Biochemist: The starting design is a 75-residue minibinder: QREELEEARKAFLKAFGELNKQMAEIEERAEEEIKNGGDPEEVLEKAEEEEDEPWDNFGEPAENYGEKMEEADSS

Its target is the SSB domain of single-stranded DNA-binding protein from Fusobacterium nucleatum subsp. nucleatum: MNLVVLNGRLTRDPELKFGQSGKAYSRFSIAVDRPFQSSSDKNSQTADFINCVAFGKTAEFIGEYFRKGRKILLNGRLQMSQYESEGKKITTYVVIADSVEFGE

How does it sit?

Structural biologist: It has no reliable placement. All structures and outcomes here are computed, not measured.

Biochemist: So binder residues Lys14 and Glu67 have no defined partners. If I introduce Lys14Arg and Glu67Asp, does binding go down?

Structural biologist: No, predicted binding holds steady. The binder remains unplaced, and the start stays the running best.

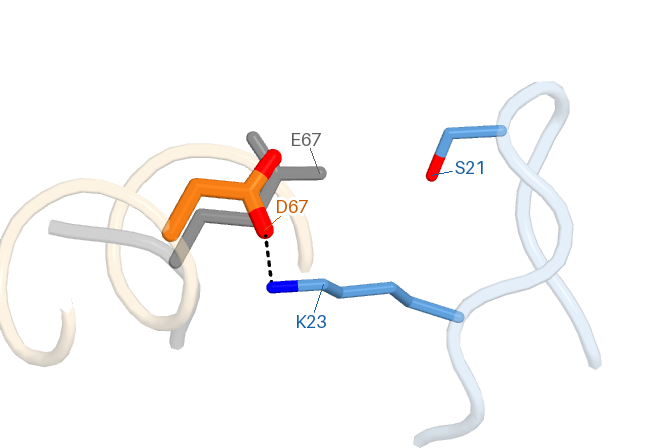
Glu67Asp near target Ser21 and Lys23, with the old side chain gray, the new orange and target residues blue. In every panel, a dashed line is a polar contact in that particular model; the text follows the consensus of the predictions, so the two can differ.

Biochemist: I need something at least as good as the running best. Does Gly17Arg with Gly59Glu, also at unplaced positions, clear that bar?

Structural biologist: Yes, it roughly matches it in the predictions, but still finds no pose. Neither is kept.

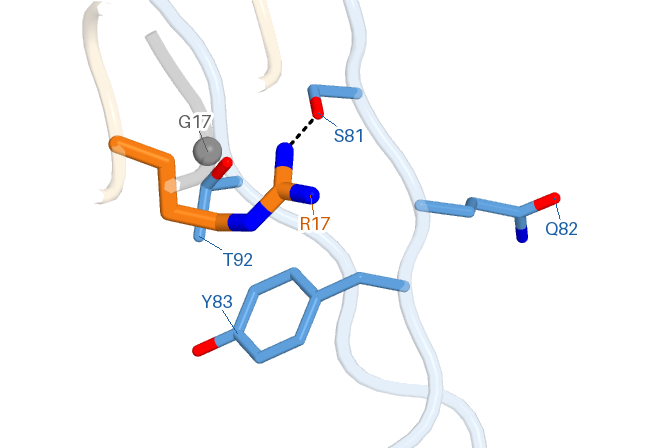
Gly17Arg near target Ser81, Tyr83 and Thr92.

Biochemist: Would Glu25Ala and Tyr65Phe, again without known partners, improve the binder?

Structural biologist: Probably, yes; this becomes the running best. A pose emerges with Phe65, in helix 2, against target Phe55, while Ala25, in helix 1, has no steady partner. Losing the hydroxyl may suit that nonpolar patch, though either substitution could be responsible.

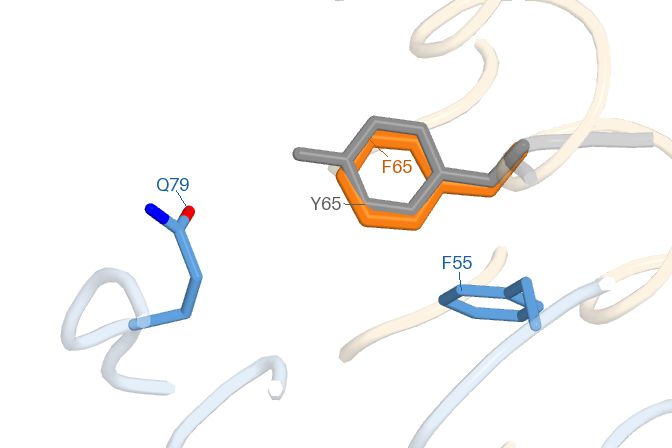
Tyr65Phe near target Phe55 and Gln79.

Biochemist: Phe12 lies against target Val53, Phe55 and Ile96, Gly66 grazes target Phe55, and Asp73 pairs with target Arg77, near target Asp98. Hypothetically, would Phe12Ile, Gly66Val and Asp73Trp make binding worse or better?

Structural biologist: Neither, by prediction, so none is kept. The pose shifts: Ile12 retains only target Phe55, Val66 meets target Lys23, Phe55 and Gly56, and Trp73 has no partner. Gains may offset losses.

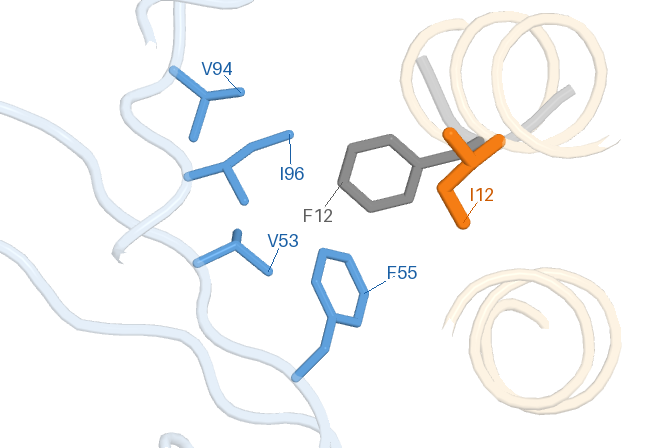
Phe12Ile near target Val53, Phe55 and Ile96.

Biochemist: Ala62 touches target Tyr25, with Phe12 and Gly66 as before. Should Phe12Gln, Ala62Trp and Gly66Ile keep, gain or lose binding?

Structural biologist: Likely lose it. The pose becomes uncertain, perhaps from putting polar glutamine on a hydrophobic patch, or from crowding along helix 2.

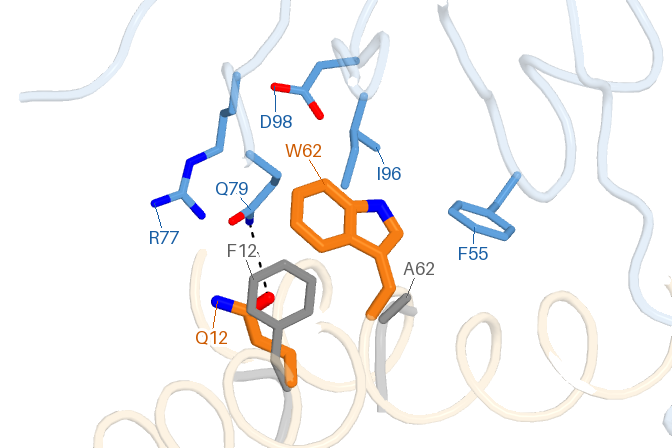
Ala62Trp and Phe12Gln with target Phe55, Arg77 and Ile96, the old binder overlaid on the new pose.

Biochemist: Phe16 contacts target Arg27, Val53 and Val94; binder Glu27 pairs with target Arg12; Trp55 covers target Lys17, Tyr25 and Arg27 and hydrogen-bonds to target Glu15. If I introduce Phe16Met, Glu27Ala and Trp55Ile, does binding go down?

Structural biologist: Yes, predicted binding drops, and no dependable pose remains. Removing two aromatics and a salt bridge together may cost too much.

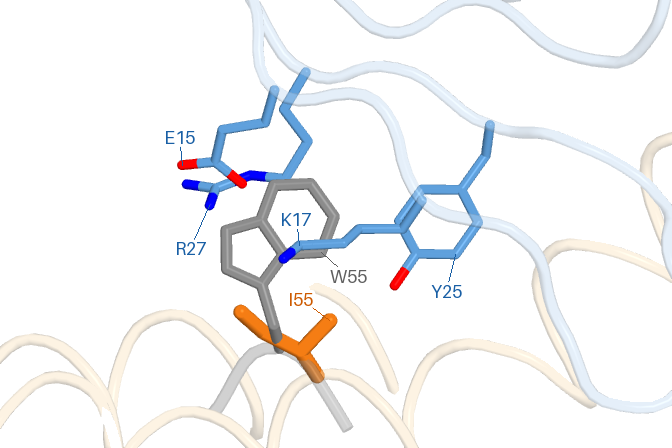
Trp55Ile near target Glu15, Lys17, Tyr25 and Arg27.

Biochemist: Lys14 and Glu32 lack steady partners, and Gly17 skims target Ser81, Tyr83 and Thr92. Does a design with Lys14Arg, Gly17His and Glu32Arg at least equal the running best?

Structural biologist: Yes, it is predicted to far surpass it, and all three carry forward. Arg14 rests on target Tyr83 and His17 on target Ile90 and Thr92; Arg32 stays free. Helix 1 plausibly covers these strands better, though no substitution is isolated.

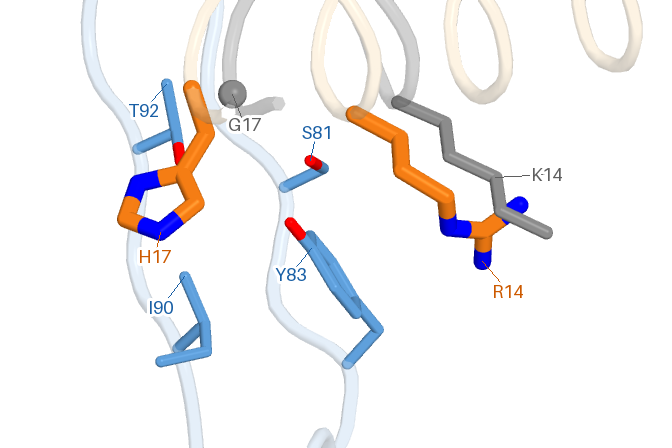
Gly17His and Lys14Arg near target Tyr83, Ile90 and Thr92.

Biochemist: Leu13 nestles against target Gln79, Met80 and Ser81. Would Leu13His make the binder better?

Structural biologist: Probably not; it looks far worse. This substitution alone unsettles the pose, suggesting that a polar ring cannot reproduce leucine's fit against that strand.

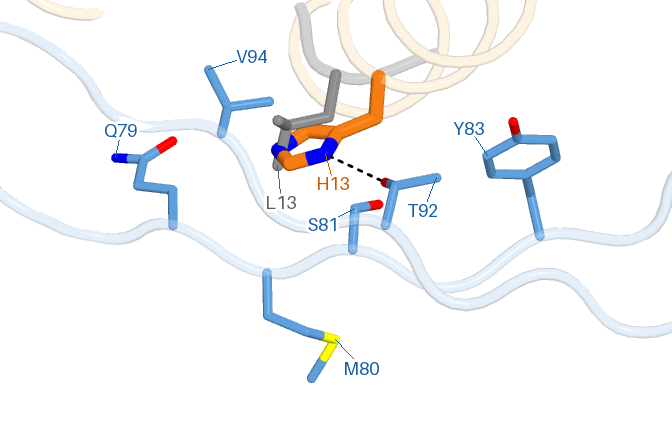
Leu13His near target Gln79, Met80 and Ser81.

Biochemist: Glu27 pairs with target Arg12, and Met69 covers target Phe55 and Ile96. Would Glu27Trp and Met69Lys make binding worse or better?

Structural biologist: Far worse, as modelled, with no clear placement. The lost salt bridge, a charge on the hydrophobic patch, or both could explain it.

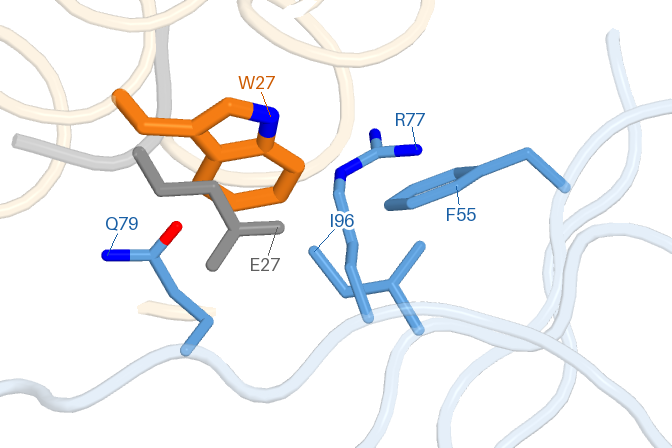
Glu27Trp with target Phe55, Arg77 and Ile96, the old binder overlaid on the new pose.

Biochemist: His17 touches target Ile90 and Thr92, Asn20 hydrogen-bonds to target Arg27, and Ala62 meets target Tyr25. Are His17Asn, Asn20Tyr and Ala62Tyr expected to keep, gain or lose binding?

Structural biologist: Likely to lose a great deal, along with any settled pose. The tyrosines may be too large here, and asparagine may cover less than histidine.

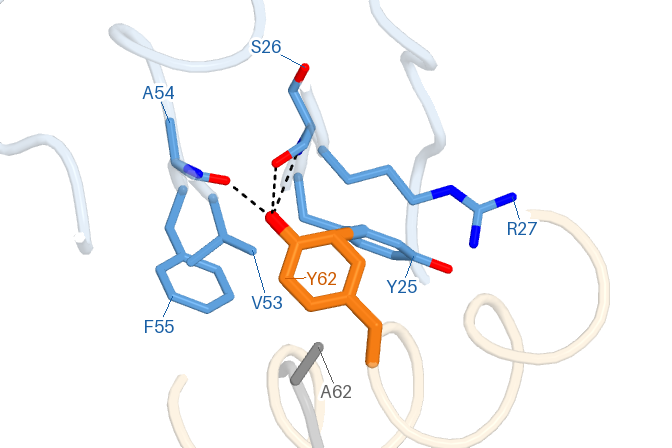
Ala62Tyr near target Tyr25, Arg27, Val53 and Phe55.

Biochemist: Phe16 sits on target Arg27, Asn51, Val53 and Val94, and Met69 on target Phe55 and Ile96. Glu63 hydrogen-bonds to the target's Gln20–Ser21 loop. If I introduce Phe16Ile, Glu63Asp and Met69Tyr, does binding go down?

Structural biologist: Yes, predicted binding drops steeply, and placement becomes unreliable. Shorter aspartate may miss the loop, while the reshaped hydrophobic residues may fit poorly.

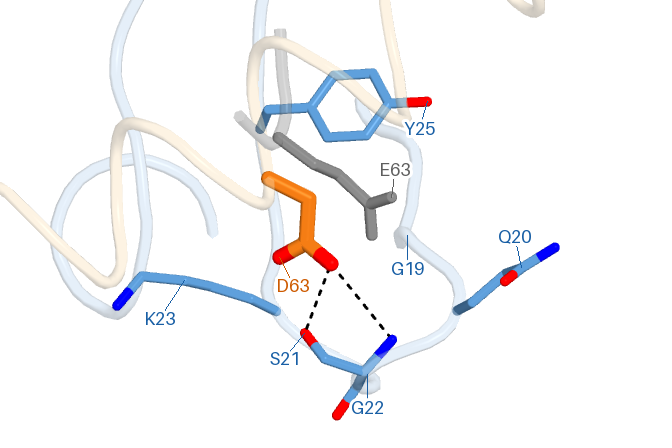
Glu63Asp near target Gly19, Gln20 and Ser21.

Biochemist: Gly66 only brushes target Phe55. Does Gly66Asn clear the bar set by the running best?

Structural biologist: Yes, it surpasses it in the predictions and is kept. Asn66 lies against target Phe55, while Phe65 trades that ring for target Gln79. A modest side chain seems to fill space that glycine leaves empty.

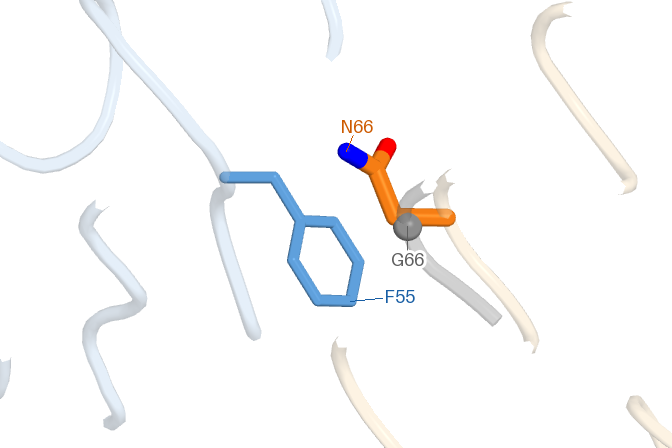
Gly66Asn beside target Phe55.

Biochemist: Lys10 and Asn64 have no steady contacts, and Gly59 grazes target Tyr25. Would Lys10Leu, Gly59Asp and Asn64Arg improve the binder?

Structural biologist: Probably, though only slightly; all three carry forward. Asp59 hydrogen-bonds to target Tyr25, Leu10 skims target Ser81, and Arg64 stays free. A carboxylate suits a tyrosine hydroxyl, which may contribute.

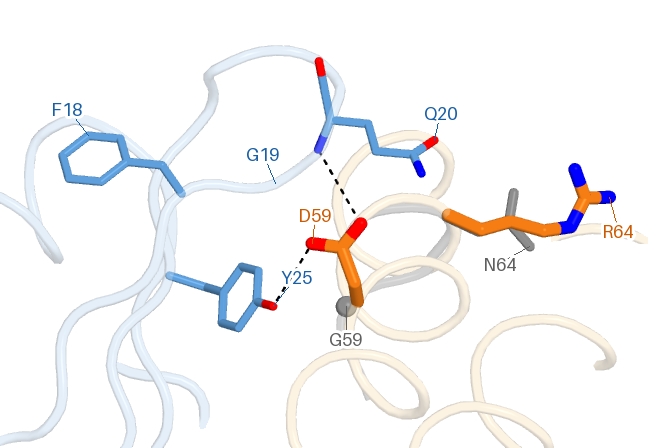
Gly59Asp and Asn64Arg with target Gly19, Gln20 and Tyr25.

Biochemist: Asn20 and Met23 both contact target Arg27, and Asn66 meets target Phe55. Hypothetically, would Asn20Val, Met23Trp and Asn66Ile make binding worse or better?

Structural biologist: Far worse, by prediction, with no trustworthy pose. Valine cannot supply asparagine's side-chain hydrogen bond, and tryptophan or isoleucine may crowd the interface.

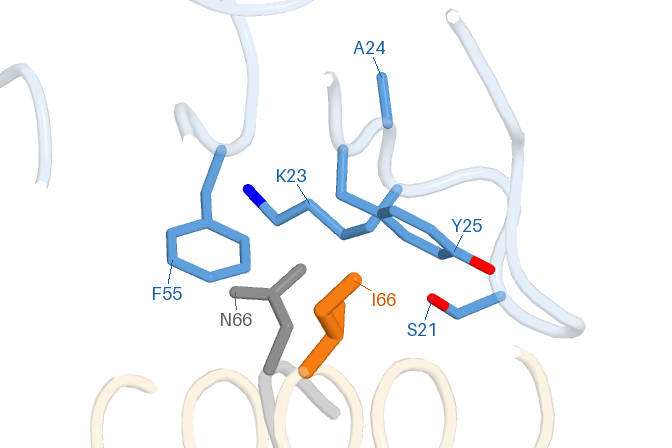
Asn66Ile with target Lys23, Tyr25 and Phe55, the old binder overlaid on the new pose.

Biochemist: Asp56 has no lasting target contact. Should Asp56Ala keep, gain or lose binding?

Structural biologist: Likely keep it. Alanine finds no partner either, so the charge seems dispensable. The running best is unchanged.

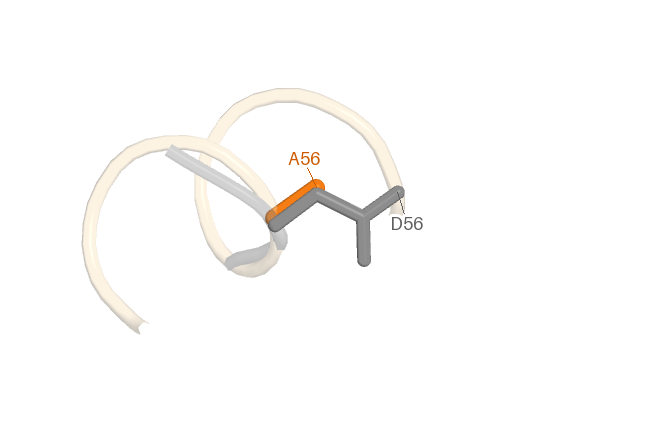
Asp56Ala, with no target residue close enough to draw.

Biochemist: Arg2 and Asp56 lack partners, while Met23 leans on target Arg27. If I introduce Arg2Ser, Met23Leu and Asp56Ala, does binding go down?

Structural biologist: No, predicted binding goes up, and all three are kept. Leu23 only brushes target Glu15 and Arg27, Ser2 and Ala56 stay free, and Leu19 loses contact with target Arg27. The contacts don't explain the gain.

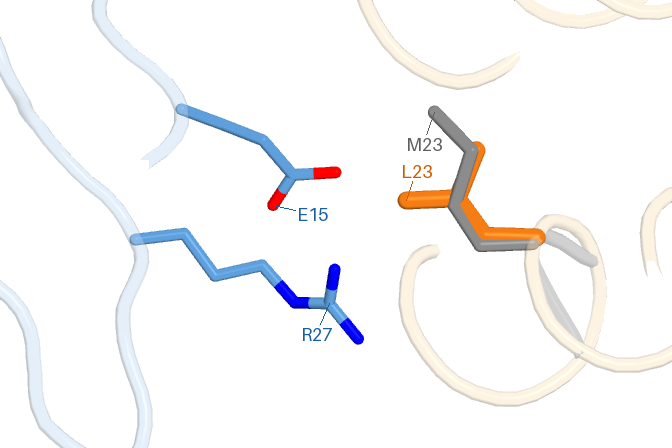
Met23Leu near target Glu15 and Arg27.

Biochemist: Which design is best overall?

Structural biologist: That last one, predicted to be far better than the start: QSEELEEARLAFLRAFHELNKQLAAIEERAEREIKNGGDPEEVLEKAEEEEDEPWANFDEPAERFNEKMEEADSS

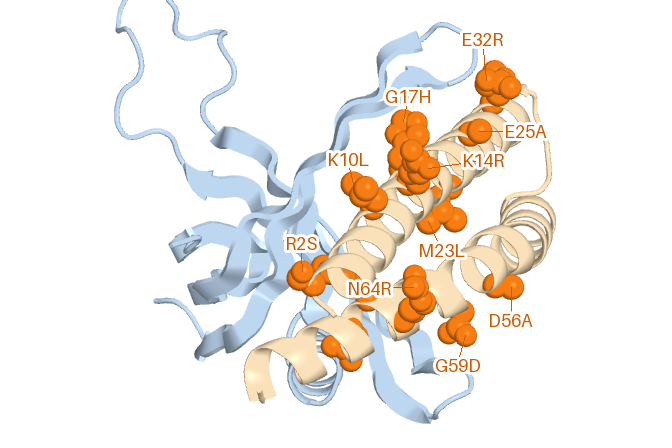
The final complex, target pale blue and binder pale orange, with side chains that differ from the start as orange spheres.

Biochemist: What does this target want from a binder?

Structural biologist: The predictions favor hydrophobic cover over its strands: binder Phe12, Phe16, Phe65 and Met69 across target Val53, Phe55, Val94 and Ile96, with a modest Asn66 alongside. Leu13 fits against target Gln79 to Ser81, Arg14 and His17 reach target Tyr83 and Ile90, and aromatic Trp55 and Phe58 meet target Tyr25.

They also favor matched polar partners: Asn20 for target Arg27, Asp59 and Glu63 for target Tyr25 and the Gln20–Ser21 loop, and acidic Glu27, Glu70 and Asp73 for target Arg12, Lys23 and Arg77, respectively.

They disfavor histidine at binder position 13. Less certainly, because these substitutions come in groups, they disfavor polar or charged residues at 12 and 69, large aromatics at 20, 23 and 62, and losing the rings at 16 and 55 or the acid at 27.